# Nanobody design against a Schistosoma EF-hand domain-containing protein

Target sequence: MSNKEALIRLFHKLDESGDGIISCDELYSGLSKAGVSSTVIKKIMDRLDLNGDGKVTFSEYEIAIGINNN

Starting nanobody, numbered sequentially along the chain: QVQLVESGGGLVQAGGSLRLSCAASGSILSDYNLGWYRQAPGKERELVAAINPVGSTNYADSVKGRFTISRDNAKNTVYLQMNSLKPEDTAVYYCNFVHPLLRFLGLAEDAYWGKGTPVTVSS

This is the structural model for those sequences.
Amino acid sequence: MSNKEALIRLFHKLDESGDGIISCDELYSGLSKAGVSSTVIKKIMDRLDLNGDGKVTFSEYEIAIGINNN
Amino acid sequence: QVQLVESGGGLVQAGGSLRLSCAASGSILSDYNLGWYRQAPGKERELVAAINPVGSTNYADSVKGRFTISRDNAKNTVYLQMNSLKPEDTAVYYCNFVHPLLRFLGLAEDAYWGKGTPVTVSS
């Protein structure tokens, strides 16, 4: 399994509603369960939410983690 | 709150072996990248070995074939088996637990770090 495939799986794991969008609540819930502190979750959200609307689309996720630059 | 505790370091003669352990307190899920770093006096901290959530490993060239990283999810523990030790391996060894998003987003410095376990290899 490539690093790209693992990160794509992570997106779908965080997107509990399955609508192709990770909400702020979904991000906090999923990362808190993984032991990430709330301060670090905010940093992650700030880097993933490229247009600042409090949501992370799959397109924003791909851009933010550099999947196409591997 | 997660704390990482290393053990297994010490003094060993060249050619010897040591096994380092790093146990996490609290709940850490299997999704983390786990790693061992080392820092010798007067040098920068360097990656020694890493293992990702799917079991792929990565080693520094200087330790390939001599060191093996492994994980025991039931014990929330990562190990570093160090064989054929050389004086050049003398350093403080740190374990590191990083959520994969931190690594790809340039936030690896916000990961969990152990306090370090010293290893001295005498000739």

None of these binders was made or tested; every structure and binding effect is a computed prediction.

## Step 1: L105W

The binder's L105, in CDR3, packed against target I44, R47, L48, A64 and I65 and made a backbone hydrogen bond to R47. Per the model, L105W probably impaired recognition of the target. The variant had no reliable docked position, which suggested that this largely hydrophobic site suited leucine better than a bulky, rigid indole. The starting design remained the incumbent, the best design so far.

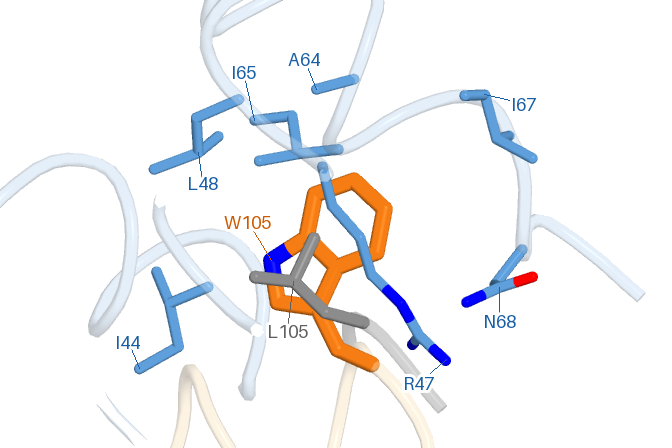
L105W near target I44, R47, L48, A64 and I65, with the old side chain gray, the new one orange and target residues blue. The close-ups each come from a single predicted structure, whose polar contacts are dashed; the text goes by what most predictions agree on, which may be fewer bonds.

## Step 2: P100V, F104P, L105Y

In CDR3, P100 grazed target L7, F104 packed against target N3, L7 and I65, and L105 lay in its site around target I44. Under these substitutions, the interface was predicted to become much weaker than the incumbent's. No dependable complex emerged. Moving a proline could have reshaped the loop, and tyrosine may have crowded the leucine site, but the effects were inseparable.

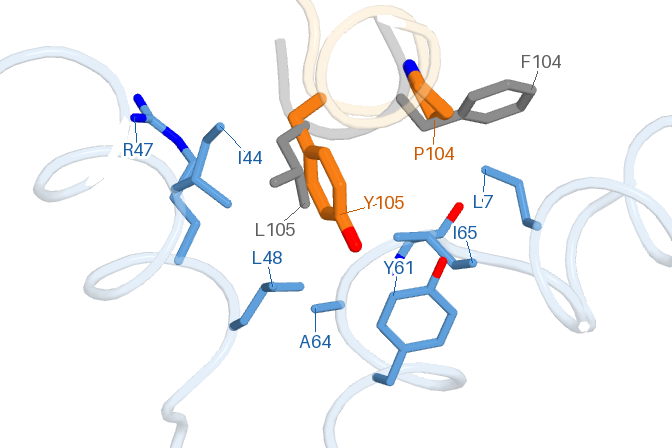
L105Y and F104P, overlaid on the incumbent's pose, near target L7, I44, R47 and I65.

## Step 3: S27W, Y32E, L102N

In CDR1, S27 brushed target G35, while Y32 packed on target A34 and hydrogen-bonded to its backbone. L102 in CDR3 lay against target V40 and I44. The predicted effect on binding, judged against the incumbent, was a large reduction. The binder's placement became uncertain. A polar amide is a poor partner for valine and isoleucine, though the added bulk at 27 or the lost ring at 32 may have mattered as much.

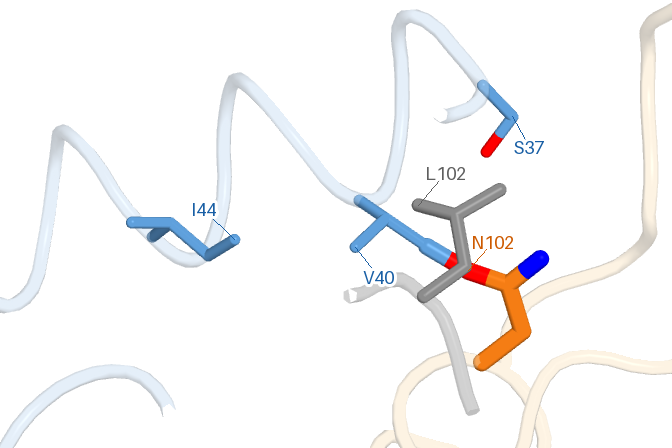
L102N near target S37, V40 and I44.

## Step 4: Y32M, L105G

This step replaced the CDR1 tyrosine on target A34 and the CDR3 leucine between target I44 and I65. Per the model, the pair probably impaired recognition severely. No pose could be trusted. Methionine lacks tyrosine's hydroxyl, and glycine leaves no side chain to bury, so either could have cost the binder an anchor.

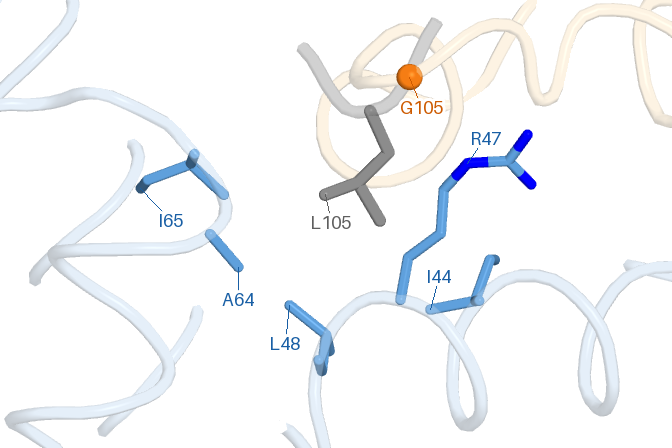
L105G, overlaid on the incumbent's pose, near target I44, R47, L48, A64 and I65.

## Step 5: L29E, L101T, L107I

L29 in CDR1 rested on target A34. In CDR3, L101 packed against target L10, L31 and Y61, and L107 against target K43, I44 and R47. Under these substitutions, the modelled interface became weaker than the incumbent's. Docking was unreliable. Putting charged or polar groups where leucines had covered nonpolar surface was a plausible cause, although the isoleucine could not be cleared.

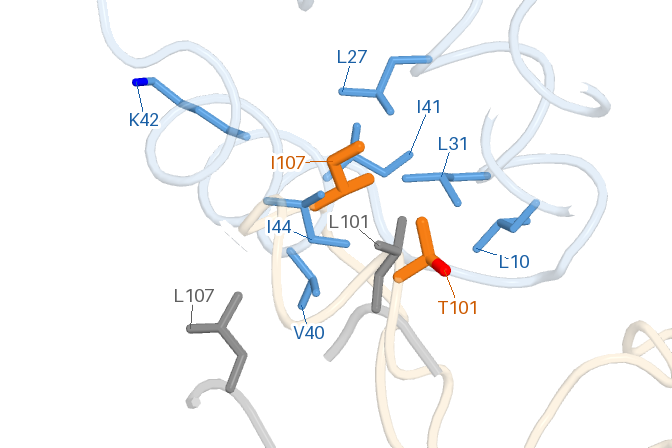
L101T and L107I, overlaid on the incumbent's pose, near target L10, L31, V40 and I44.

## Step 6: F104Y, L105I, L107V

These CDR3 residues together covered target N3 and L7 and the helical surface from K43 to L48, along with A64 and I65. The computed effect on binding, relative to the incumbent, was a reduction. The model could not settle on a complex. Even conservative substitutions change shape: isoleucine and valine branch closer to the backbone than leucine, and tyrosine adds a hydroxyl that needs a partner. Any of these may have spoiled the fit.

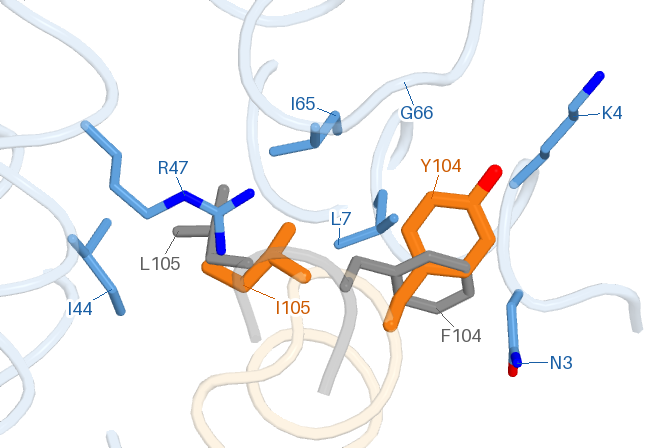
F104Y and L105I near target N3, L7, I44, R47 and I65.

## Step 7: P100M, F104V

The binder's P100 made only marginal contact with target L7, while F104 lay across target N3, L7 and I65. Per the model, the pair probably enhanced recognition greatly. M100 packed against target A6, L7 and L10, and V104 held L7 and I65 while giving up N3. The flexible methionine apparently reached hydrophobic helix surface that proline had left uncovered, and the smaller valine may have made room for it. Neither was tried alone, and both entered the new incumbent.

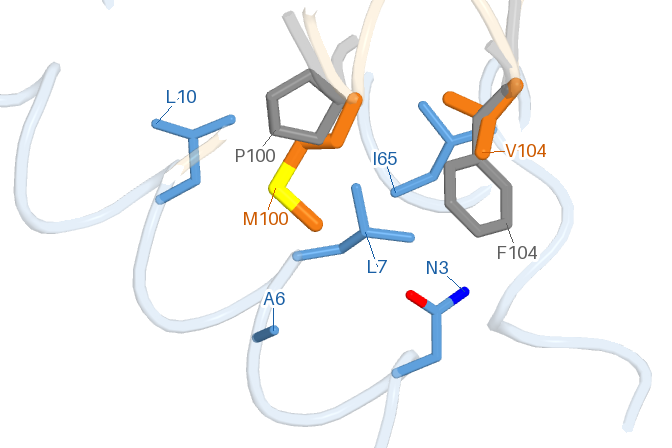
F104V and P100M near target N3, A6, L7, L10 and I65.

## Step 8: A111G

A111, late in CDR3, had no persistent contact with the target. Under A111G, the interface was predicted to become stronger. G111 made no steady contact either, but the binder's H99 gained packing against target L31. Glycine permits backbone angles that alanine disfavors, so the loop may have settled more closely onto the target. A111G was carried forward.

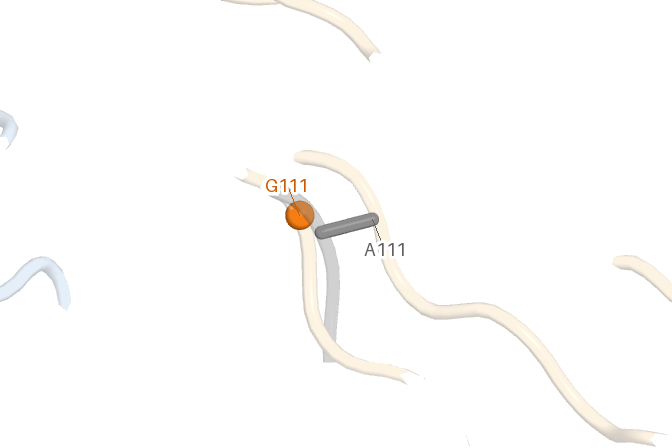
A111G, with no target residue close enough to be drawn.

## Step 9: I28D, N52Y

I28 in CDR1 skimmed target A34, and N52 in CDR2 skimmed target N3. The predicted effect on binding, judged against the incumbent, was about neutral. D28 lay loosely near target K13, K33 and A34 without forming a salt bridge, Y52 still only grazed N3, and the binder's L101 lost packing on target I44. Both substituted positions seemed too peripheral to matter much, and neither change was kept.

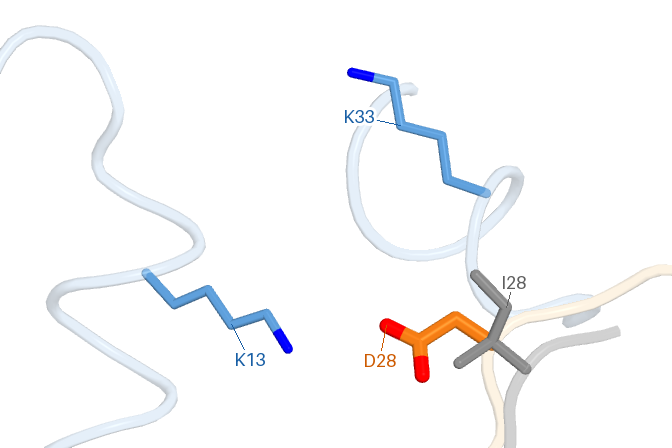
I28D near target K13 and K33.

## Step 10: I28D, V98A

The substitution at I28, beside target A34, was now paired with one at the binder's V98, a CDR3 residue with no lasting target contact. Per the model, this probably left recognition intact. D28 only brushed A34, and A98 stayed out of the interface, so there was apparently little to gain or lose. The incumbent stood.

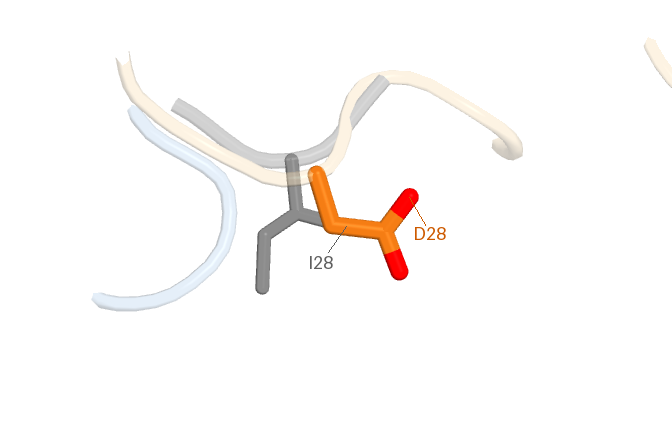
I28D, with no target residue near enough to show.

## Step 11: S27G, N52Y, V98A

The binder's S27 lightly touched target A34 and G35, N52 grazed target N3, and V98 had no steady partner. Under these substitutions, the modelled interface became stronger.

G27 and A98 made no steady contact and Y52 remained marginal, but CDR1 engaged differently. Binder L29 packed on target G35, S30 formed a backbone-to-backbone hydrogen bond with A34, and Y32 added a bond to the G35 backbone, while binder V2 lost its packing there. Glycine plausibly let CDR1 reseat, since the other substitutions had each appeared in a neutral step, but S27G was never isolated. All three were carried forward.

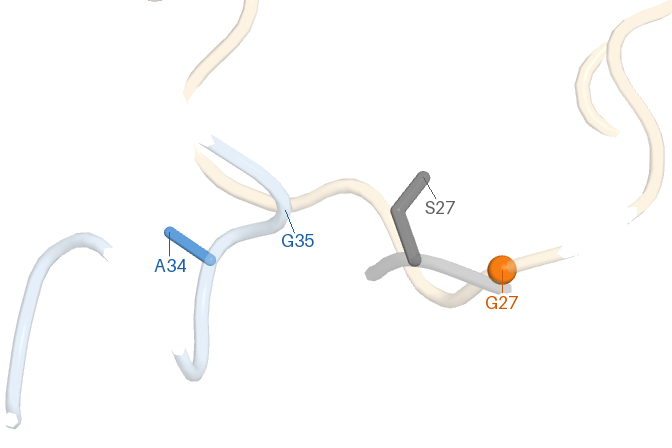
S27G near target A34 and G35.

## Step 12: V54T, G106D, D110G

V54 in CDR2 packed on target M1. In CDR3, G106 brushed target R47, and D110 packed against target V40 and K43, forming a salt bridge with the lysine. The computed effect on binding, against the incumbent, was a reduction.

T54 retained M1 and D106 made a backbone hydrogen bond to R47, but G110 lost its hold on the target. CDR1 also gave up the contacts gained in step 11. Instead, binder V2 packed on target G35, Y32 packed on A34, and I28 bonded backbone to backbone with K33. Either the loss at 110 or this rearrangement could have outweighed the new bonds.

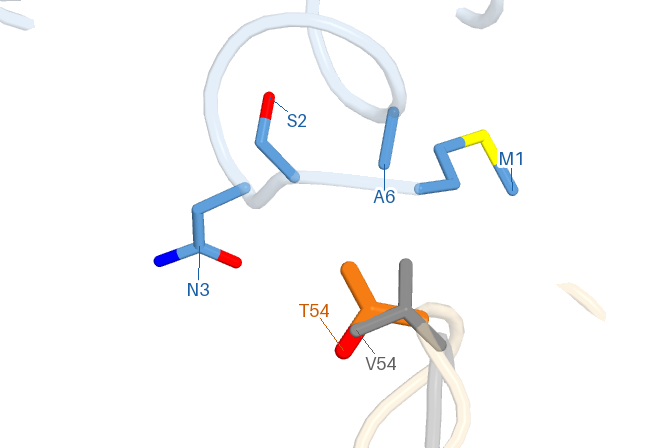
V54T near target M1, S2, N3 and A6.

## Step 13: D110S

Here the binder's D110, with its packing on target V40 and salt bridge to K43, was changed alone. Per the model, D110S probably left recognition intact. S110 still packed on V40 and hydrogen-bonded to K43, suggesting that a small polar partner served the lysine about as well as a charge. The incumbent kept aspartate.

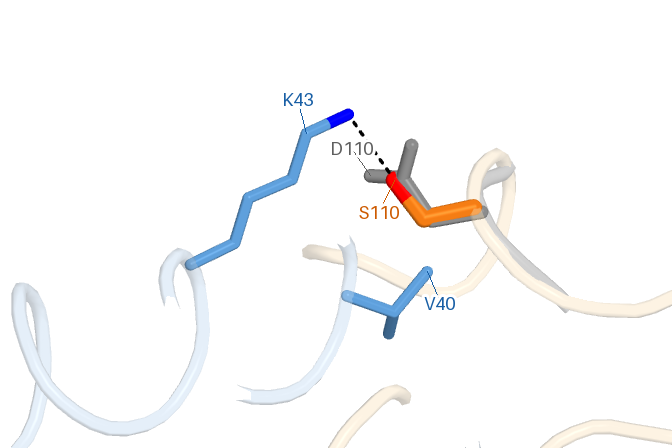
D110S near target V40 and K43.

## Step 14: V54M

The binder's V54 rested on M1 at the target's N-terminus. Under V54M, the interface was predicted to become neither stronger nor weaker. M54 reached target N3 as well as M1, but extra contact around a probably mobile chain end seemed to be worth little. Valine stayed.

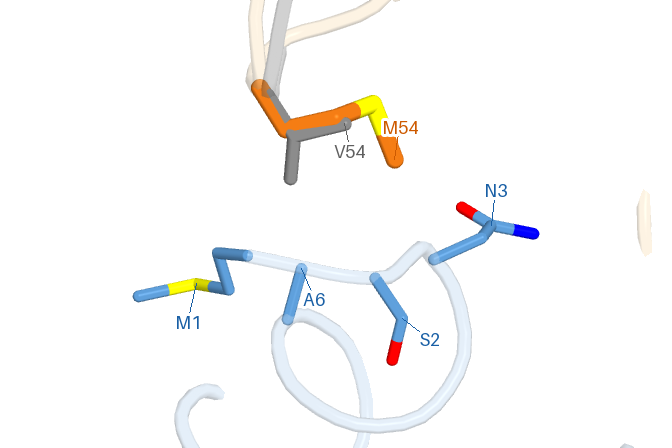
V54M near target M1, S2, N3 and A6.

## Step 15: I28V, L101S

The binder's I28 made glancing contact with target K33, A34 and G35, whereas L101 sat among target L10, L31, I44 and Y61. The predicted effect on binding, judged against the incumbent, was a large reduction. No credible pose remained. Position 28 had tolerated aspartate, so the likelier cause was a small polar serine leaving the hydrophobic pocket unfilled, as threonine may have done in step 5.

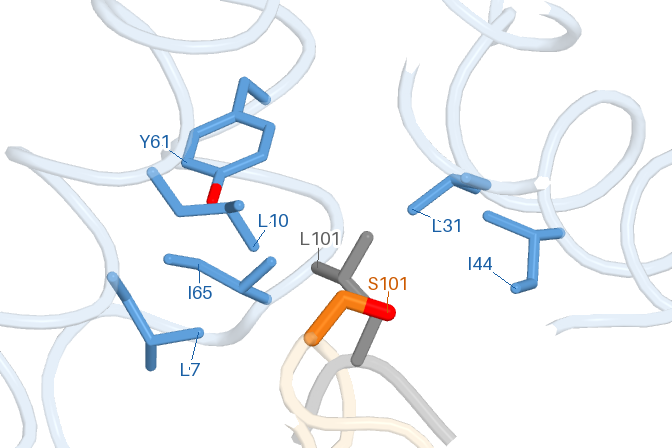
L101S, overlaid on the incumbent's pose, near target L10, L31, I44 and Y61.

## Step 16: H99I, L101F

In CDR3, H99 packed against target L31 and V36, beside the pocket holding L101. Per the model, this pair probably impaired recognition sharply. The binder could not be placed with confidence. Both new residues were hydrophobic, which suggested that shape mattered too, although the loss could not be assigned to either.

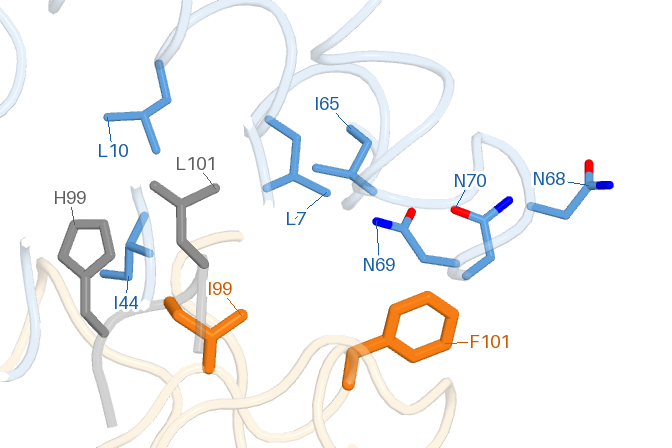
L101F and H99I, overlaid on the incumbent's pose, near target L7, L10, I44 and I65.

## Step 17: L101F, Y112V

The same replacement of the pocket leucine was combined with one at Y112, a CDR3 residue that hydrogen-bonded to the backbone of target G35. Under this pair, the modelled interface became much weaker than the incumbent's.

F101 kept the leucine's partners and also reached target L7, L27 and L48, but V112 had no steady contact. CDR1 again lost its step 11 contacts, and Y32 returned to packing on target A34. The ring could evidently enter the pocket, but may have displaced the binder; the missing tyrosine hydroxyl was another possible cause. Broader packing at one position did not make a better design.

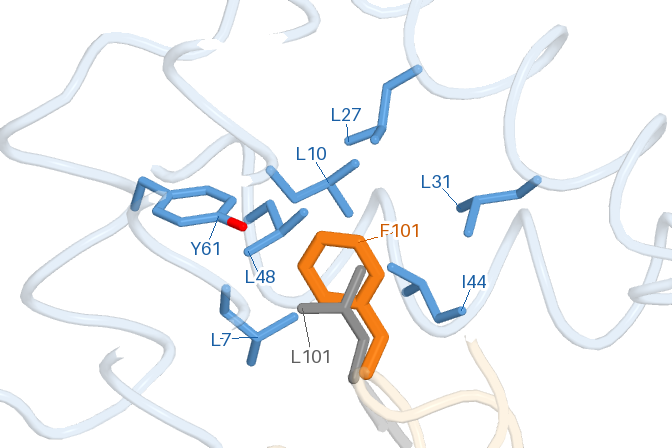
L101F among target L7, L10, L27, L31, I44, L48 and Y61.

## Step 18: Y32I, L107Y

The binder's Y32 hydrogen-bonded to the backbone of target A34 and G35, and L107 lay along target K43, I44 and R47. The computed effect on binding, relative to the incumbent, was a large reduction. The docking was again uncertain. An isoleucine side chain cannot hydrogen-bond, and tyrosine may have been too bulky at 107; the step did not distinguish these explanations.

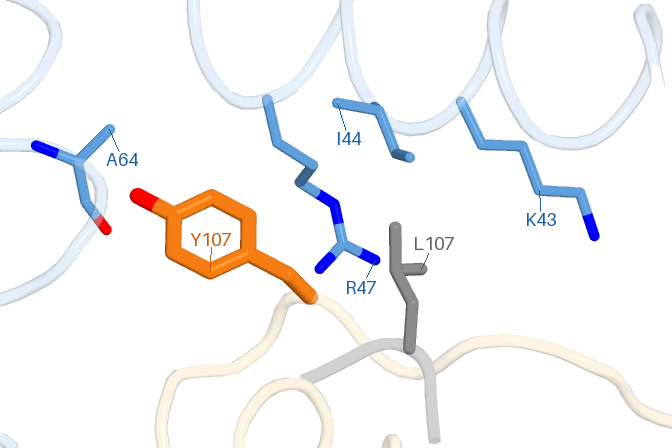
L107Y, overlaid on the incumbent's pose, near target K43, I44, R47 and A64.

## Step 19: V104T, G106I

In CDR3, V104 packed against target L7, I65 and N69, and G106 just reached target R47. Per the model, the pair probably impaired recognition heavily. No convincing complex was found. Threonine resembles valine in shape but brings a hydroxyl to a mostly nonpolar site, while isoleucine could have strained a turn that favored glycine. Neither was kept.

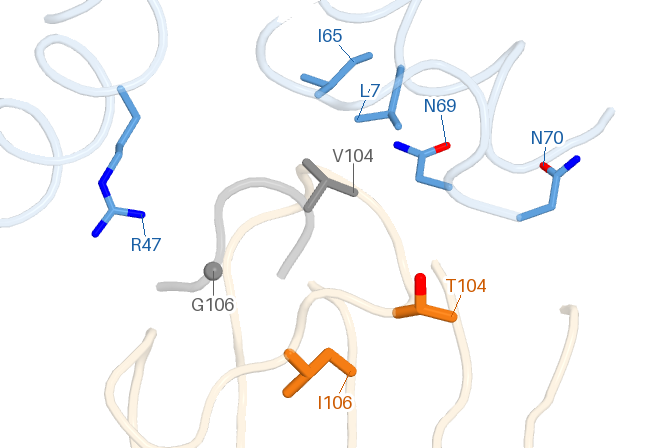
V104T and G106I, overlaid on the incumbent's pose, near target L7, R47, I65 and N69.

## The best design and what the target wants

The incumbent from step 11 was the best overall, with a confidently modelled interface and much better predicted binding than the start. It carried S27G, N52Y, V98A, P100M, F104V and A111G.

Final sequence: QVQLVESGGGLVQAGGSLRLSCAASGGILSDYNLGWYRQAPGKERELVAAIYPVGSTNYADSVKGRFTISRDNAKNTVYLQMNSLKPEDTAVYYCNFAHMLLRVLGLAEDGYWGKGTPVTVSS

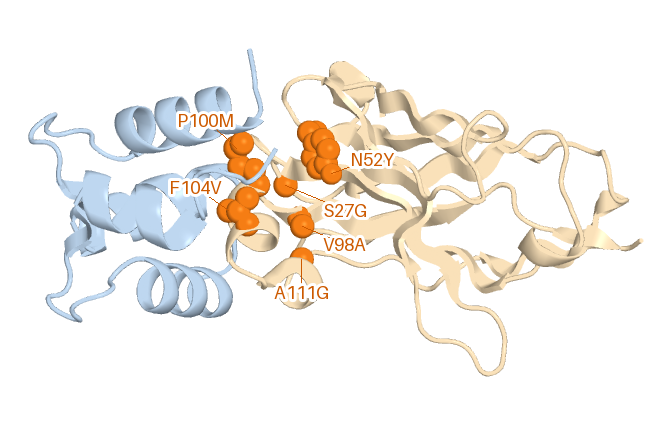
The whole final complex, with the target pale blue, the binder pale orange and side chains that differ from the start as orange spheres.

The predictions favored a CDR3 that laid aliphatic side chains across the target's hydrophobic helical surface. That meant M100 on target A6, L7 and L10; L101 among L10, L31, I44 and Y61; L102 on V40 and I44; V104 on L7 and I65; L105 among I44, R47, L48 and A64; and L107 along K43, I44 and R47. Binder H99 covered target L31 and V36.

Around that core, they favored hydrogen bonds from binder S30, Y32 and Y112 to the target's backbone at A34 and G35, with a salt bridge from binder D31 to target K13. Either aspartate or serine at 110 suited target K43. Glycines at 27 and 111 accompanied gains, apparently by letting neighboring residues seat better, while binder positions 28, 52, 54 and 98 seemed permissive.

The predictions argued against polar residues in the hydrophobic core, aromatics in place of its leucines, and removing either tyrosine at 32 or 112. Of these, only L105W was tried alone, so the remaining cautions rest on combined substitutions.